# Designing a minibinder against a Rhodobacterales HNH nuclease domain-containing protein

Target sequence: MEWLPADMSDTSAEWWLDTFDNHAEALEQKVQSYLSQARVTSQGCRELGTQQCPARVQWRGQRMRVYQLIAWAEAGQVPLPKTVVRHLCNNRACINQQHLAIGTLAQNLFDQRQKRSDEINLNWTHR

Starting minibinder, 89 residues: SREAEIKEAYRKARQALREGKKEEALRVFRDLFEANGWGEAFEDVEADLDQYFRDAERAGPGNPELQKKLRNAFMIKQQQRVTDLIAAE

Predicted structure:
């Protein structure tokens, strides 16, 4: 007999809840280890991997970008539908938590269009 | 910061639920919601928490995996509610 709600679990969200409850110390150690491996740039970015291939992590059966691991760990929240990790610095290699924010997919696409538009306008005025 | 406040509230709430402390869980969410101007939405959290404790009692102490799934479902729902409240600001 099953009376559970039909939408009881999301595998990614369940993984994060288990991580927060049972692996919090290991999570912090991983985050600090990645931050220590990153190159610090003049703009304060902490780069790991490249913009074309941001660093990845596989841990306890989940695979994600390191910047996602750090962003969700810092937020203390789990991924929900239509949420994404945004780079405020527009550098996909950056894992600096101060350059990361949780936002909606729609907001992330808008931010990328605005950057592209600004670059095009600058090129036209550079005559 | 709001992010640190929310993170700590979720941690405290998860712990209170694991310990079966209904009034402590209510207090954690009430404090969070009042501090952020979400007082109108707290009644919905209270209703969800009441339902969680009824469901956990029905599952019984001999079914810890079901109790964990119920706690996770509750917490995910509250996180969605908080996310929606912030987005609506």
């Amino acid at each position: 007999m099953e009376w559970l709600p039909a939408d009881m679990s999301d595998t990614s969200a369940e993984w994060w809840l288990d991580t927060f409850d049972n692996h919090a110390e290991a999570l912090e150690q991983k985050v600090q280890s990645y931050l220590s491996q990153a190159r610090v740039t003049s703009q304060g970015c902490r780069e790991l991997g490249t913009q074309q291939c941001p660093a990845r992590v596989q841990w306890r059966g989940q695979r994600m970008r390191v910047y996602q691991l750090i962003a969700w760990a810092e937020a203390g929240q789990v991924p929900l539908p239509k949420t994404v990790v945004r780079h405020l610095c527009n550098n996909r290699a950056c894992i600096n938590q101060q350059h990361l924010a949780i936002g909606t997919l729609a907001q992330n696409l808008f931010d990328q269009r605005q950057k592209r538009s600004d670059e095009i306008n600058l090129n036209w005025t550079h005559r | 910061s709001r992010e640190a406040e929310i993170k700590e509230a979720y941690r405290k709430a998860r712990q209170a639920l694991r310990e079966g402390k209904k009034e402590e869980a209510l207090r954690v969410f009430r404090d969070l919601f009042e501090a952020n101007g979400w007082g109108e939405a707290f009644e919905d959290v209270e209703a969800d928490l009441d339902q969680y404790f009824r469901d956990a009692e029905r599952a019984g102490p001999g079914n810890p995996e079901l109790q964990k799934k119920l706690r996770n479902a509750f917490m995910i729902k509250q996180q969605q509610r908080v996310t929606d409240l912030i987005a609506a600001e």

The target is an HNH nuclease domain-containing protein from Rhodobacterales, or possibly one domain of it. Every structure and binding outcome here is computed by a predictive model, and none is measured.

The site includes a target helix bearing Ala13, Leu17, Phe20 and the acidic Asp18 and Asp21. It continues over the helix end at Ala73 to Ala75, the following loop through Leu80, and the N-terminal Trp3 and Met8. The starting binder meets it mainly with helices 1 and 4, while helix 3 reaches Trp3. Each step is made on, and compared with, the best design so far, called the working design.

## Step 1: Arg14Asp/Lys68Asn

With Arg14Asp/Lys68Asn, predicted affinity falls sharply. In the working design, binder Arg14 lies against target Phe20 and forms a salt bridge with Asp21, while binder Lys68 pairs with target Asp18. The variant has no reliable pose. Removing positive charges and placing an acid near Asp21 probably clashes with this acidic patch, though the blame cannot be divided between the substitutions.

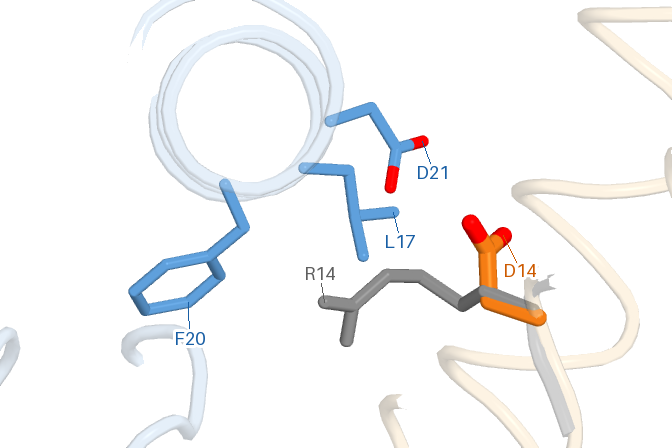
Arg14Asp, overlaid on the earlier pose near target Leu17, Phe20 and Asp21, with the old side chain gray, the new one orange and target residues blue. The close-ups each come from a single predicted structure, whose polar contacts are dashed; the text follows the consensus of the predictions, so the two can differ.

## Step 2: Asp55Tyr

Asp55Tyr greatly impairs predicted binding. Binder Asp55, on helix 3, only grazes target Trp3, yet with tyrosine there the model cannot settle on a complex. So light a contact does not explain the loss, which may involve the missing charge.

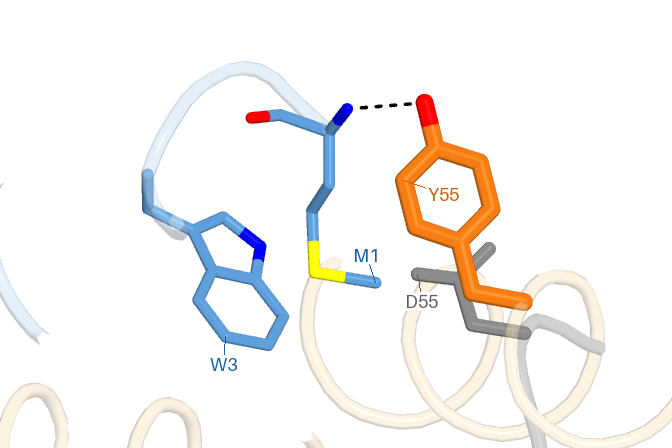
Asp55Tyr beside target Met1 and Trp3.

## Step 3: Ala59Val

The Ala59Val form is predicted to grip the target far less tightly. Binder Ala59 also sits on helix 3 at the fringe of target Trp3, and the variant's placement is uncertain. Branched valine favors helices less than alanine and needs more room, either of which could matter.

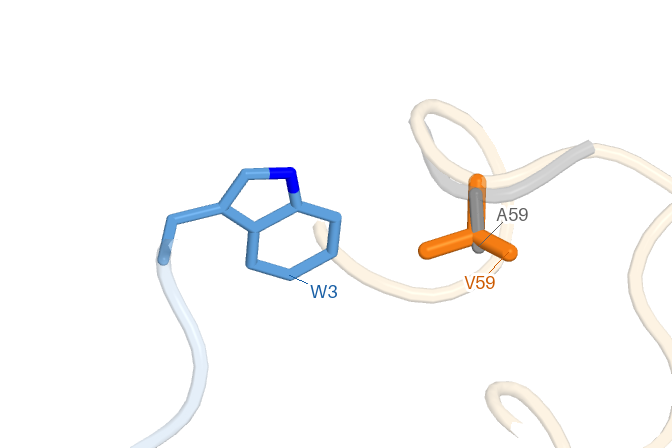
Ala59Val, overlaid on the earlier pose beside target Trp3.

## Step 4: Gln80Phe

The expectation from the model is that Gln80Phe weakens binding severely. Binder Gln80, on helix 4, rests against target Leu80. Phenylalanine might seem a natural partner for leucine, but no credible pose emerges. This spot may suit a flexible side chain with a polar tip better than a hydrophobic one.

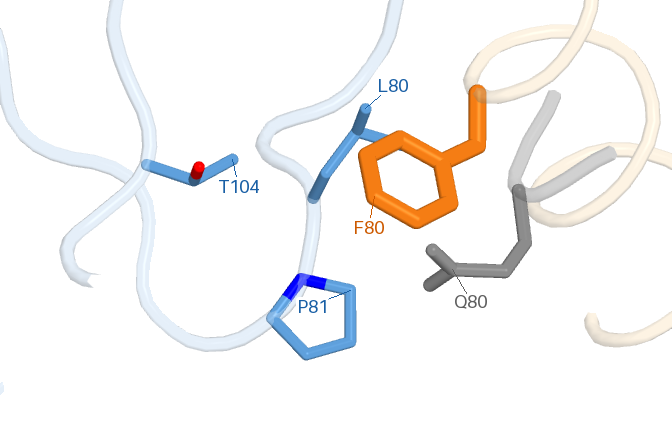
Gln80Phe near target Leu80, Pro81 and Thr104.

## Step 5: Arg14Lys

The outcome of Arg14Lys is a large loss of predicted binding. The binder keeps its charge but no longer docks convincingly. Arginine's flat guanidinium group can lie against target Phe20 while hydrogen bonding to Asp21, and lysine's compact amine probably cannot do both jobs.

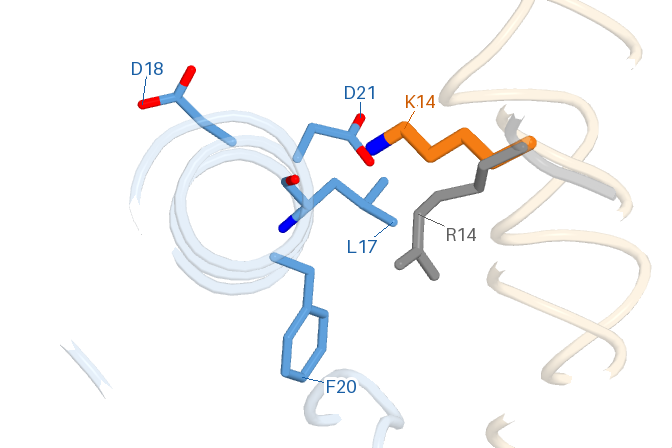
Arg14Lys, overlaid on the earlier pose near target Leu17, Asp18, Phe20 and Asp21.

## Step 6: Lys7Ile/Gln79Val

Once Lys7Ile/Gln79Val is made, the modelled interaction is badly undermined. Binder Lys7 hydrogen bonds to the backbone of target Ala73 and lies over Ala75 and Gly76. Binder Gln79 fits against target Gln77, Val78 and Leu80, bonding to the Val78 backbone. Neither replacement side chain can hydrogen bond, which may be why no dependable pose remains, but their separate effects are unknown.

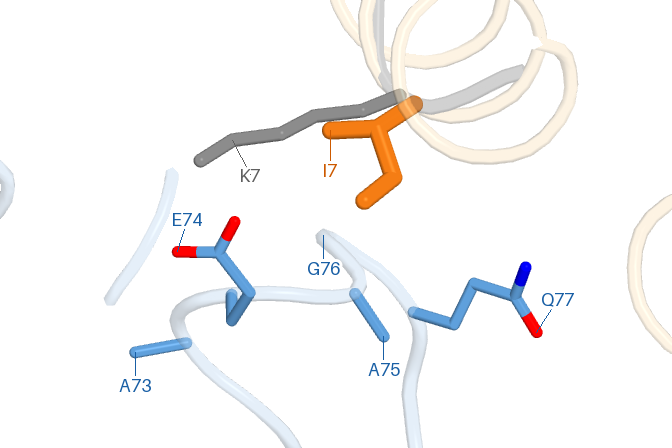
Lys7Ile, overlaid on the earlier pose along target Ala73 to Gln77.

## Step 7: Asp55Glu

With Asp55Glu, predicted affinity stays about where it was. The pose shifts: binder Glu55 brushes target Met1 instead of Trp3, and binder Ala73, Phe74 and Lys77 now gather against Trp3. These added contacts bring no clear gain, so Asp55 stays. Tolerance of glutamate but not tyrosine hints that an acid matters here.

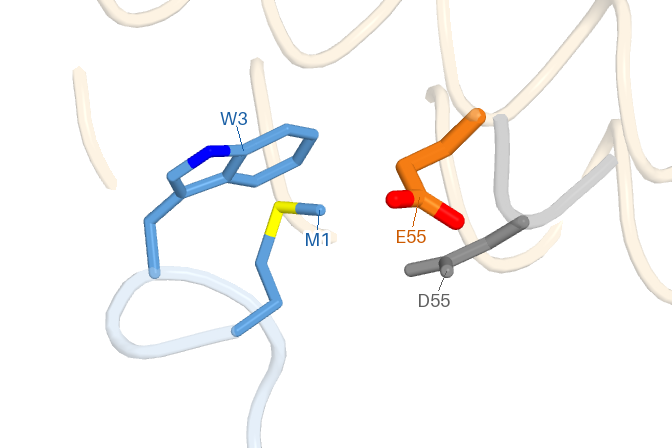
Asp55Glu beside target Met1 and Trp3.

## Step 8: Lys69Ile/Leu70Glu

Lys69Ile/Leu70Glu scarcely moves predicted binding. On helix 4, binder Lys69 leans on target Met8, and Leu70 just reaches it. After the substitutions the pose shifts and neither position holds a lasting contact, which suggests that these Met8 contacts are dispensable. The pair is not carried forward.

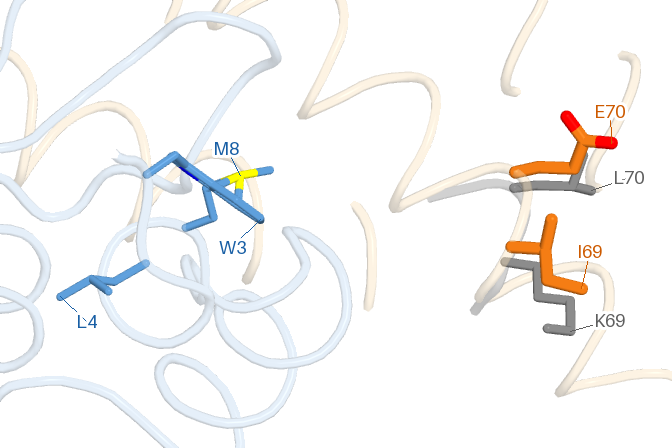
Lys69Ile/Leu70Glu near target Trp3, Leu4 and Met8.

## Step 9: Arg18Leu

The Arg18Leu form is expected to hold the target much more weakly. Binder Arg18, one helical turn from Arg14, shares its salt-bridge partner, target Asp21. Leucine offers a carboxylate neither charge nor hydrogen bonds, a likely reason that the model finds no trustworthy arrangement.

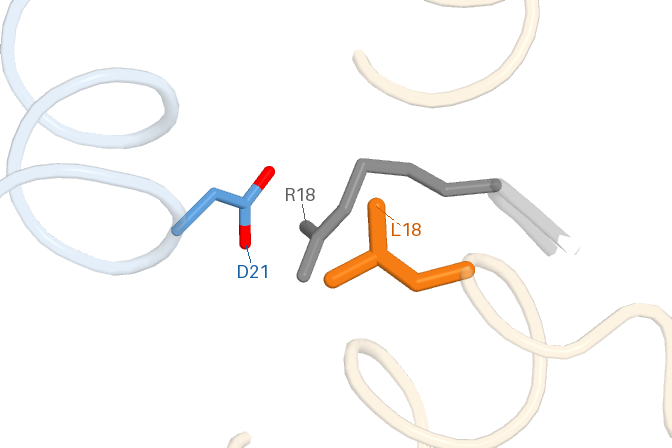
Arg18Leu beside target Asp21.

## Step 10: Asp55Asn

The model's estimate is that Asp55Asn weakens binding greatly. The faint contact of binder Asp55 with target Trp3 gives way to an unresolved pose. Asparagine is nearly the same size as aspartate, so this result, alongside tyrosine and glutamate, points to negative charge as the requirement. The contacts do not show why.

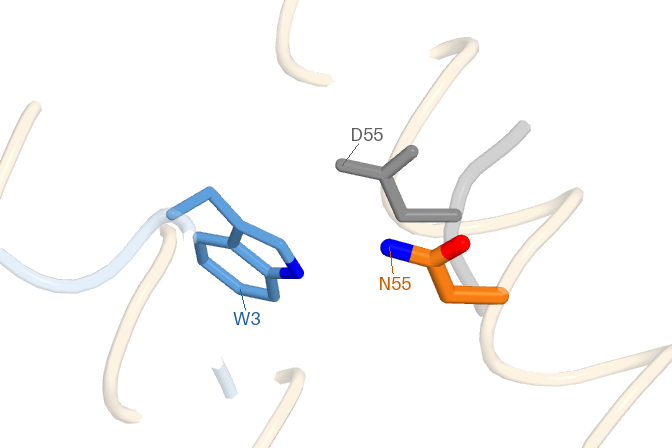
Asp55Asn beside target Trp3.

## Step 11: Arg18Ala/Gln80Val

The outcome of Arg18Ala/Gln80Val is a steep drop in predicted binding. The substitutions remove the binder side chain that pairs with target Asp21 and shorten the one resting on target Leu80, and the complex becomes uncertain. Both positions have already proved sensitive alone, so either could be responsible.

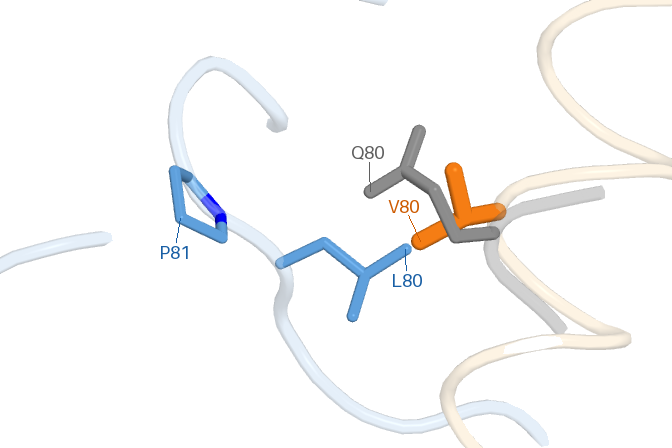
Gln80Val near target Leu80 and Pro81.

## Step 12: Ile76Met

Once Ile76Met is made, the predicted interaction is far weaker. Binder Ile76, on helix 4, nestles against target Ala13 and Leu17. Methionine is also hydrophobic, yet it yields no well-defined pose. The patch appears to prefer isoleucine's compact, branched shape to a longer, more flexible chain.

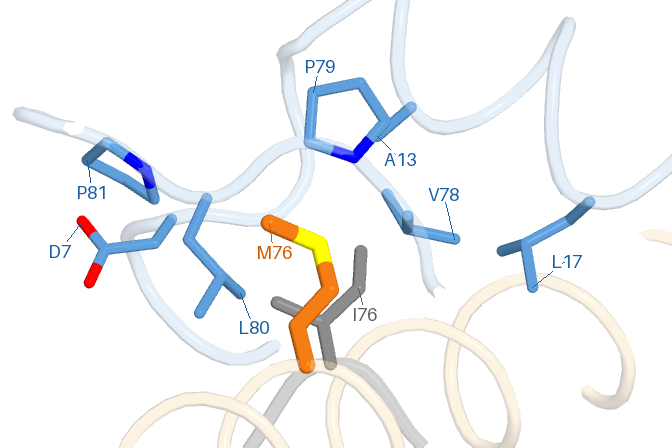
Ile76Met among target residues including Ala13, Leu17, Val78 and Leu80.

## Step 13: Lys7Arg

With Lys7Arg, computed affinity falls a long way. Arginine keeps the binder's charge and can donate hydrogen bonds, but the model cannot place the variant with confidence. Its broader head may fit poorly where lysine crosses target Ala75 and Gly76 to reach the Ala73 backbone.

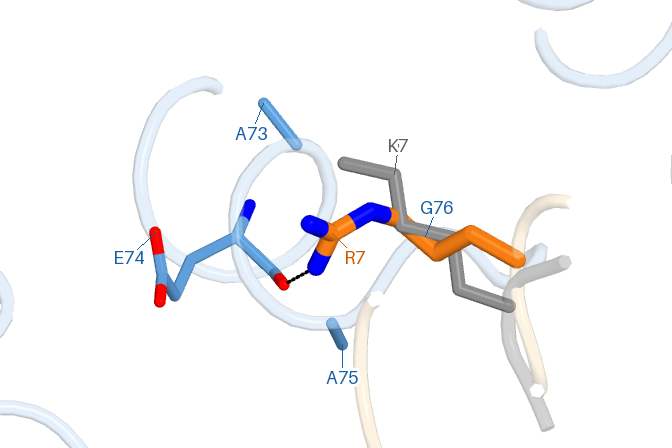
Lys7Arg near target Ala73 to Gly76.

## Step 14: Ile6Leu/Lys12Arg

Ile6Leu/Lys12Arg improves predicted binding. Binder Leu6 only skims target Gln77, as isoleucine did, and position 12 has no stable target contact before or after. The new contact appears nearby, where binder Glu3 settles against target Ala75. A subtle adjustment of helix 1 is plausible, but neither substitution can be credited alone. Both enter the working design.

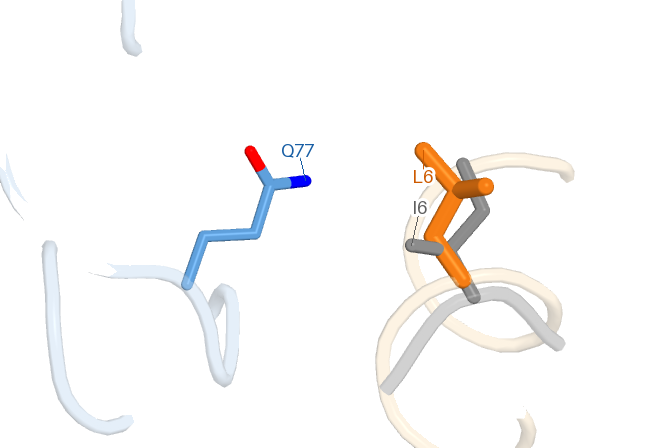
Ile6Leu beside target Gln77.

## Step 15: Arg54Ala

The Arg54Ala form is predicted to grip the target about as tightly as the working design. Neither side chain at this helix 3 position engages the target consistently, which fits the neutral result. The working design keeps Arg54.

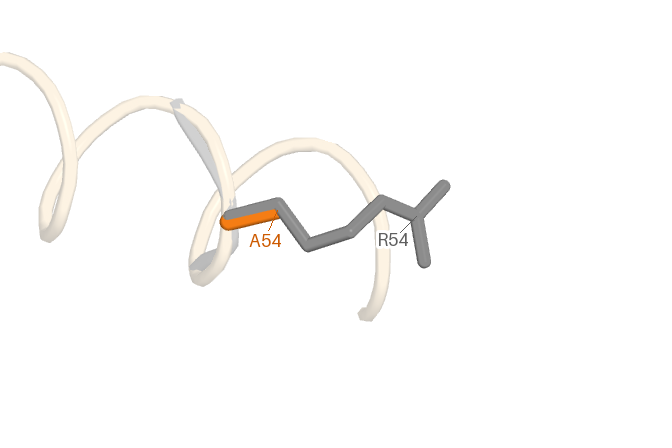
Arg54Ala, with the old binder overlaid on the new pose and no target residue near enough to draw.

## Step 16: Lys7Gln

The prediction is that Lys7Gln weakens binding markedly. Binder Lys7's hold on the target Ala73 backbone gives way to a complex with no secure pose. Glutamine is shorter and neutral, while arginine, which also fares badly, is charged but broader. The helix end probably favors lysine's combination of reach, slimness and charge.

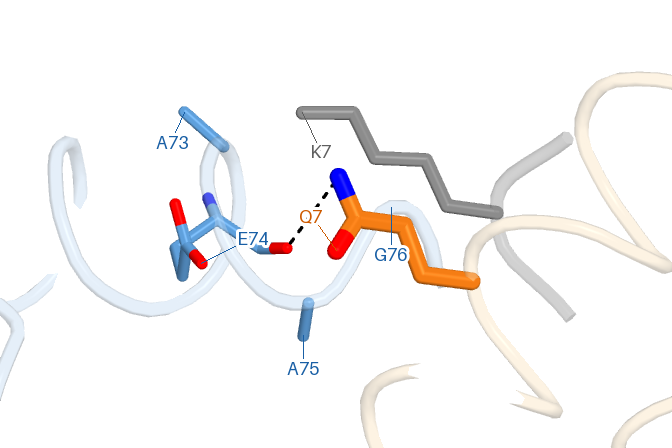
Lys7Gln near target Ala73 to Gly76.

## Step 17: Glu46Lys

The outcome of Glu46Lys is a gain in predicted binding. Binder position 46, on helix 3, has no persistent target contact in either form, and binder Gln79 even loses its packing against target Val78. The contacts therefore do not explain the gain, though a more positive binder might suit the acidic site. Lys46 joins the working design.

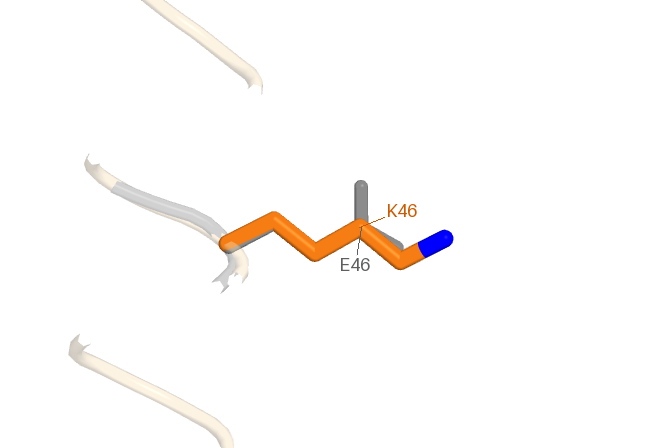
Glu46Lys, with the old binder overlaid on the new pose and no target residue near enough to draw.

## Step 18: Arg18Lys

Once Arg18Lys is made, the modelled interaction is heavily weakened. Binder Arg18 both presses against target Asp21 and forms a salt bridge with it, whereas lysine hardly reaches it and the pose shifts. As at position 14, charge alone seems insufficient, and arginine's length and forked head probably matter.

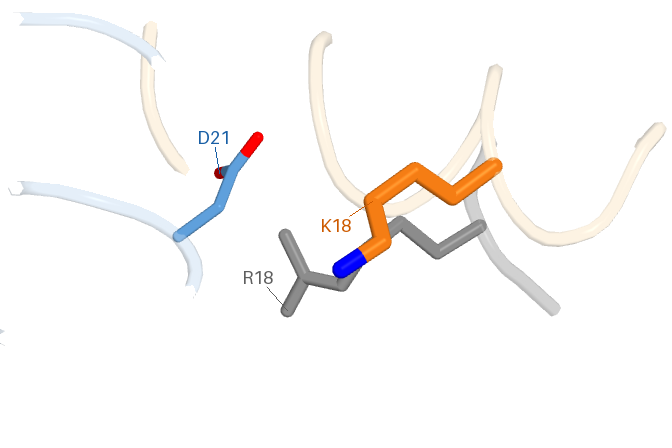
Arg18Lys beside target Asp21.

## Step 19: Glu3Gln

With Glu3Gln, predicted affinity rises. In the working design, binder Glu3 lies against target Ala75 and forms a salt bridge with target Arg113. Glutamine keeps the Ala75 contact and gives up the bridge, while binder Gln79 regains its packing against target Val78. Shedding a negative charge near target Glu74 may outweigh the lost ion pair. Gln3 is kept.

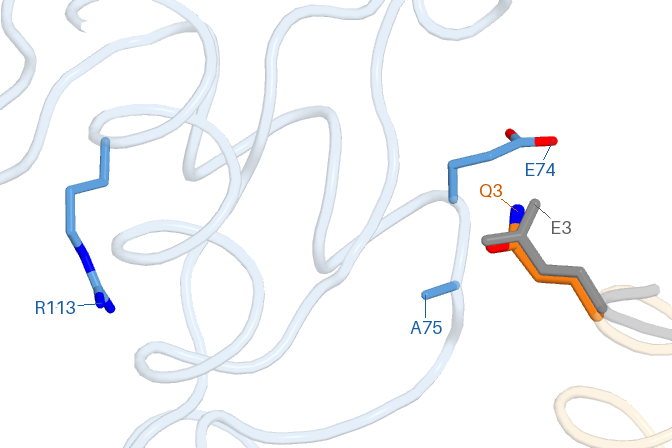
Glu3Gln near target Glu74, Ala75 and Arg113.

## The final design

The best design carries Glu3Gln/Ile6Leu/Lys12Arg/Glu46Lys. Its interface is modelled with confidence, and its predicted binding is far better than that of the starting design.

Final sequence: SRQAELKEAYRRARQALREGKKEEALRVFRDLFEANGWGEAFEDVKADLDQYFRDAERAGPGNPELQKKLRNAFMIKQQQRVTDLIAAE

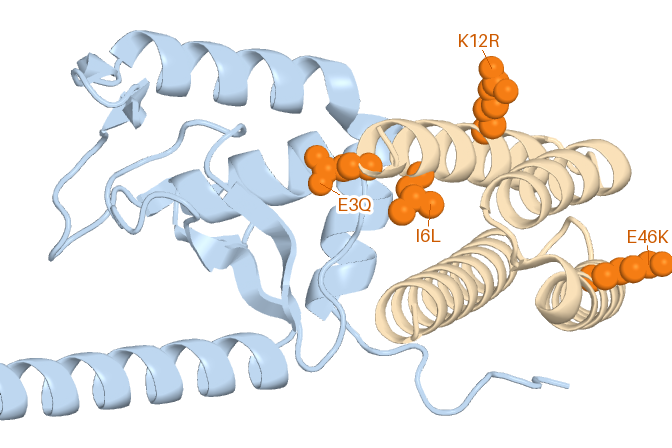
The whole final complex, with the target pale blue, the binder pale orange and the side chains that differ from the start as orange spheres.

## What this target wants from a binder

At the target's acidic helix, the predictions favor arginine at binder positions 14 and 18, both paired with target Asp21, with Arg14 also covering Phe20. Binder Lys68 pairs with target Asp18, although it is never tested alone. At the neighboring hydrophobic patch, they favor binder Ile76 against target Ala13 and Leu17, with binder Asn72 alongside.

At the helix end and loop, they favor binder Lys7 bonding to the target Ala73 backbone and binder Gln80 against target Leu80. Binder Gln79, changed only in a pair, bonds to the target Val78 backbone, and the untested binder Tyr10 rests on target Gln77.

The predictions disfavor even conservative replacements at binder positions 7, 14, 18 and 76, as well as phenylalanine at 80, valine at 59 and loss of the acid at 55. The predicted gains come at the rim or away from the interface: a neutral Gln3, a positive Lys46, and Leu6 together with Arg12. Overall, the predictions favor preserving the central side chains exactly and tuning the binder around them.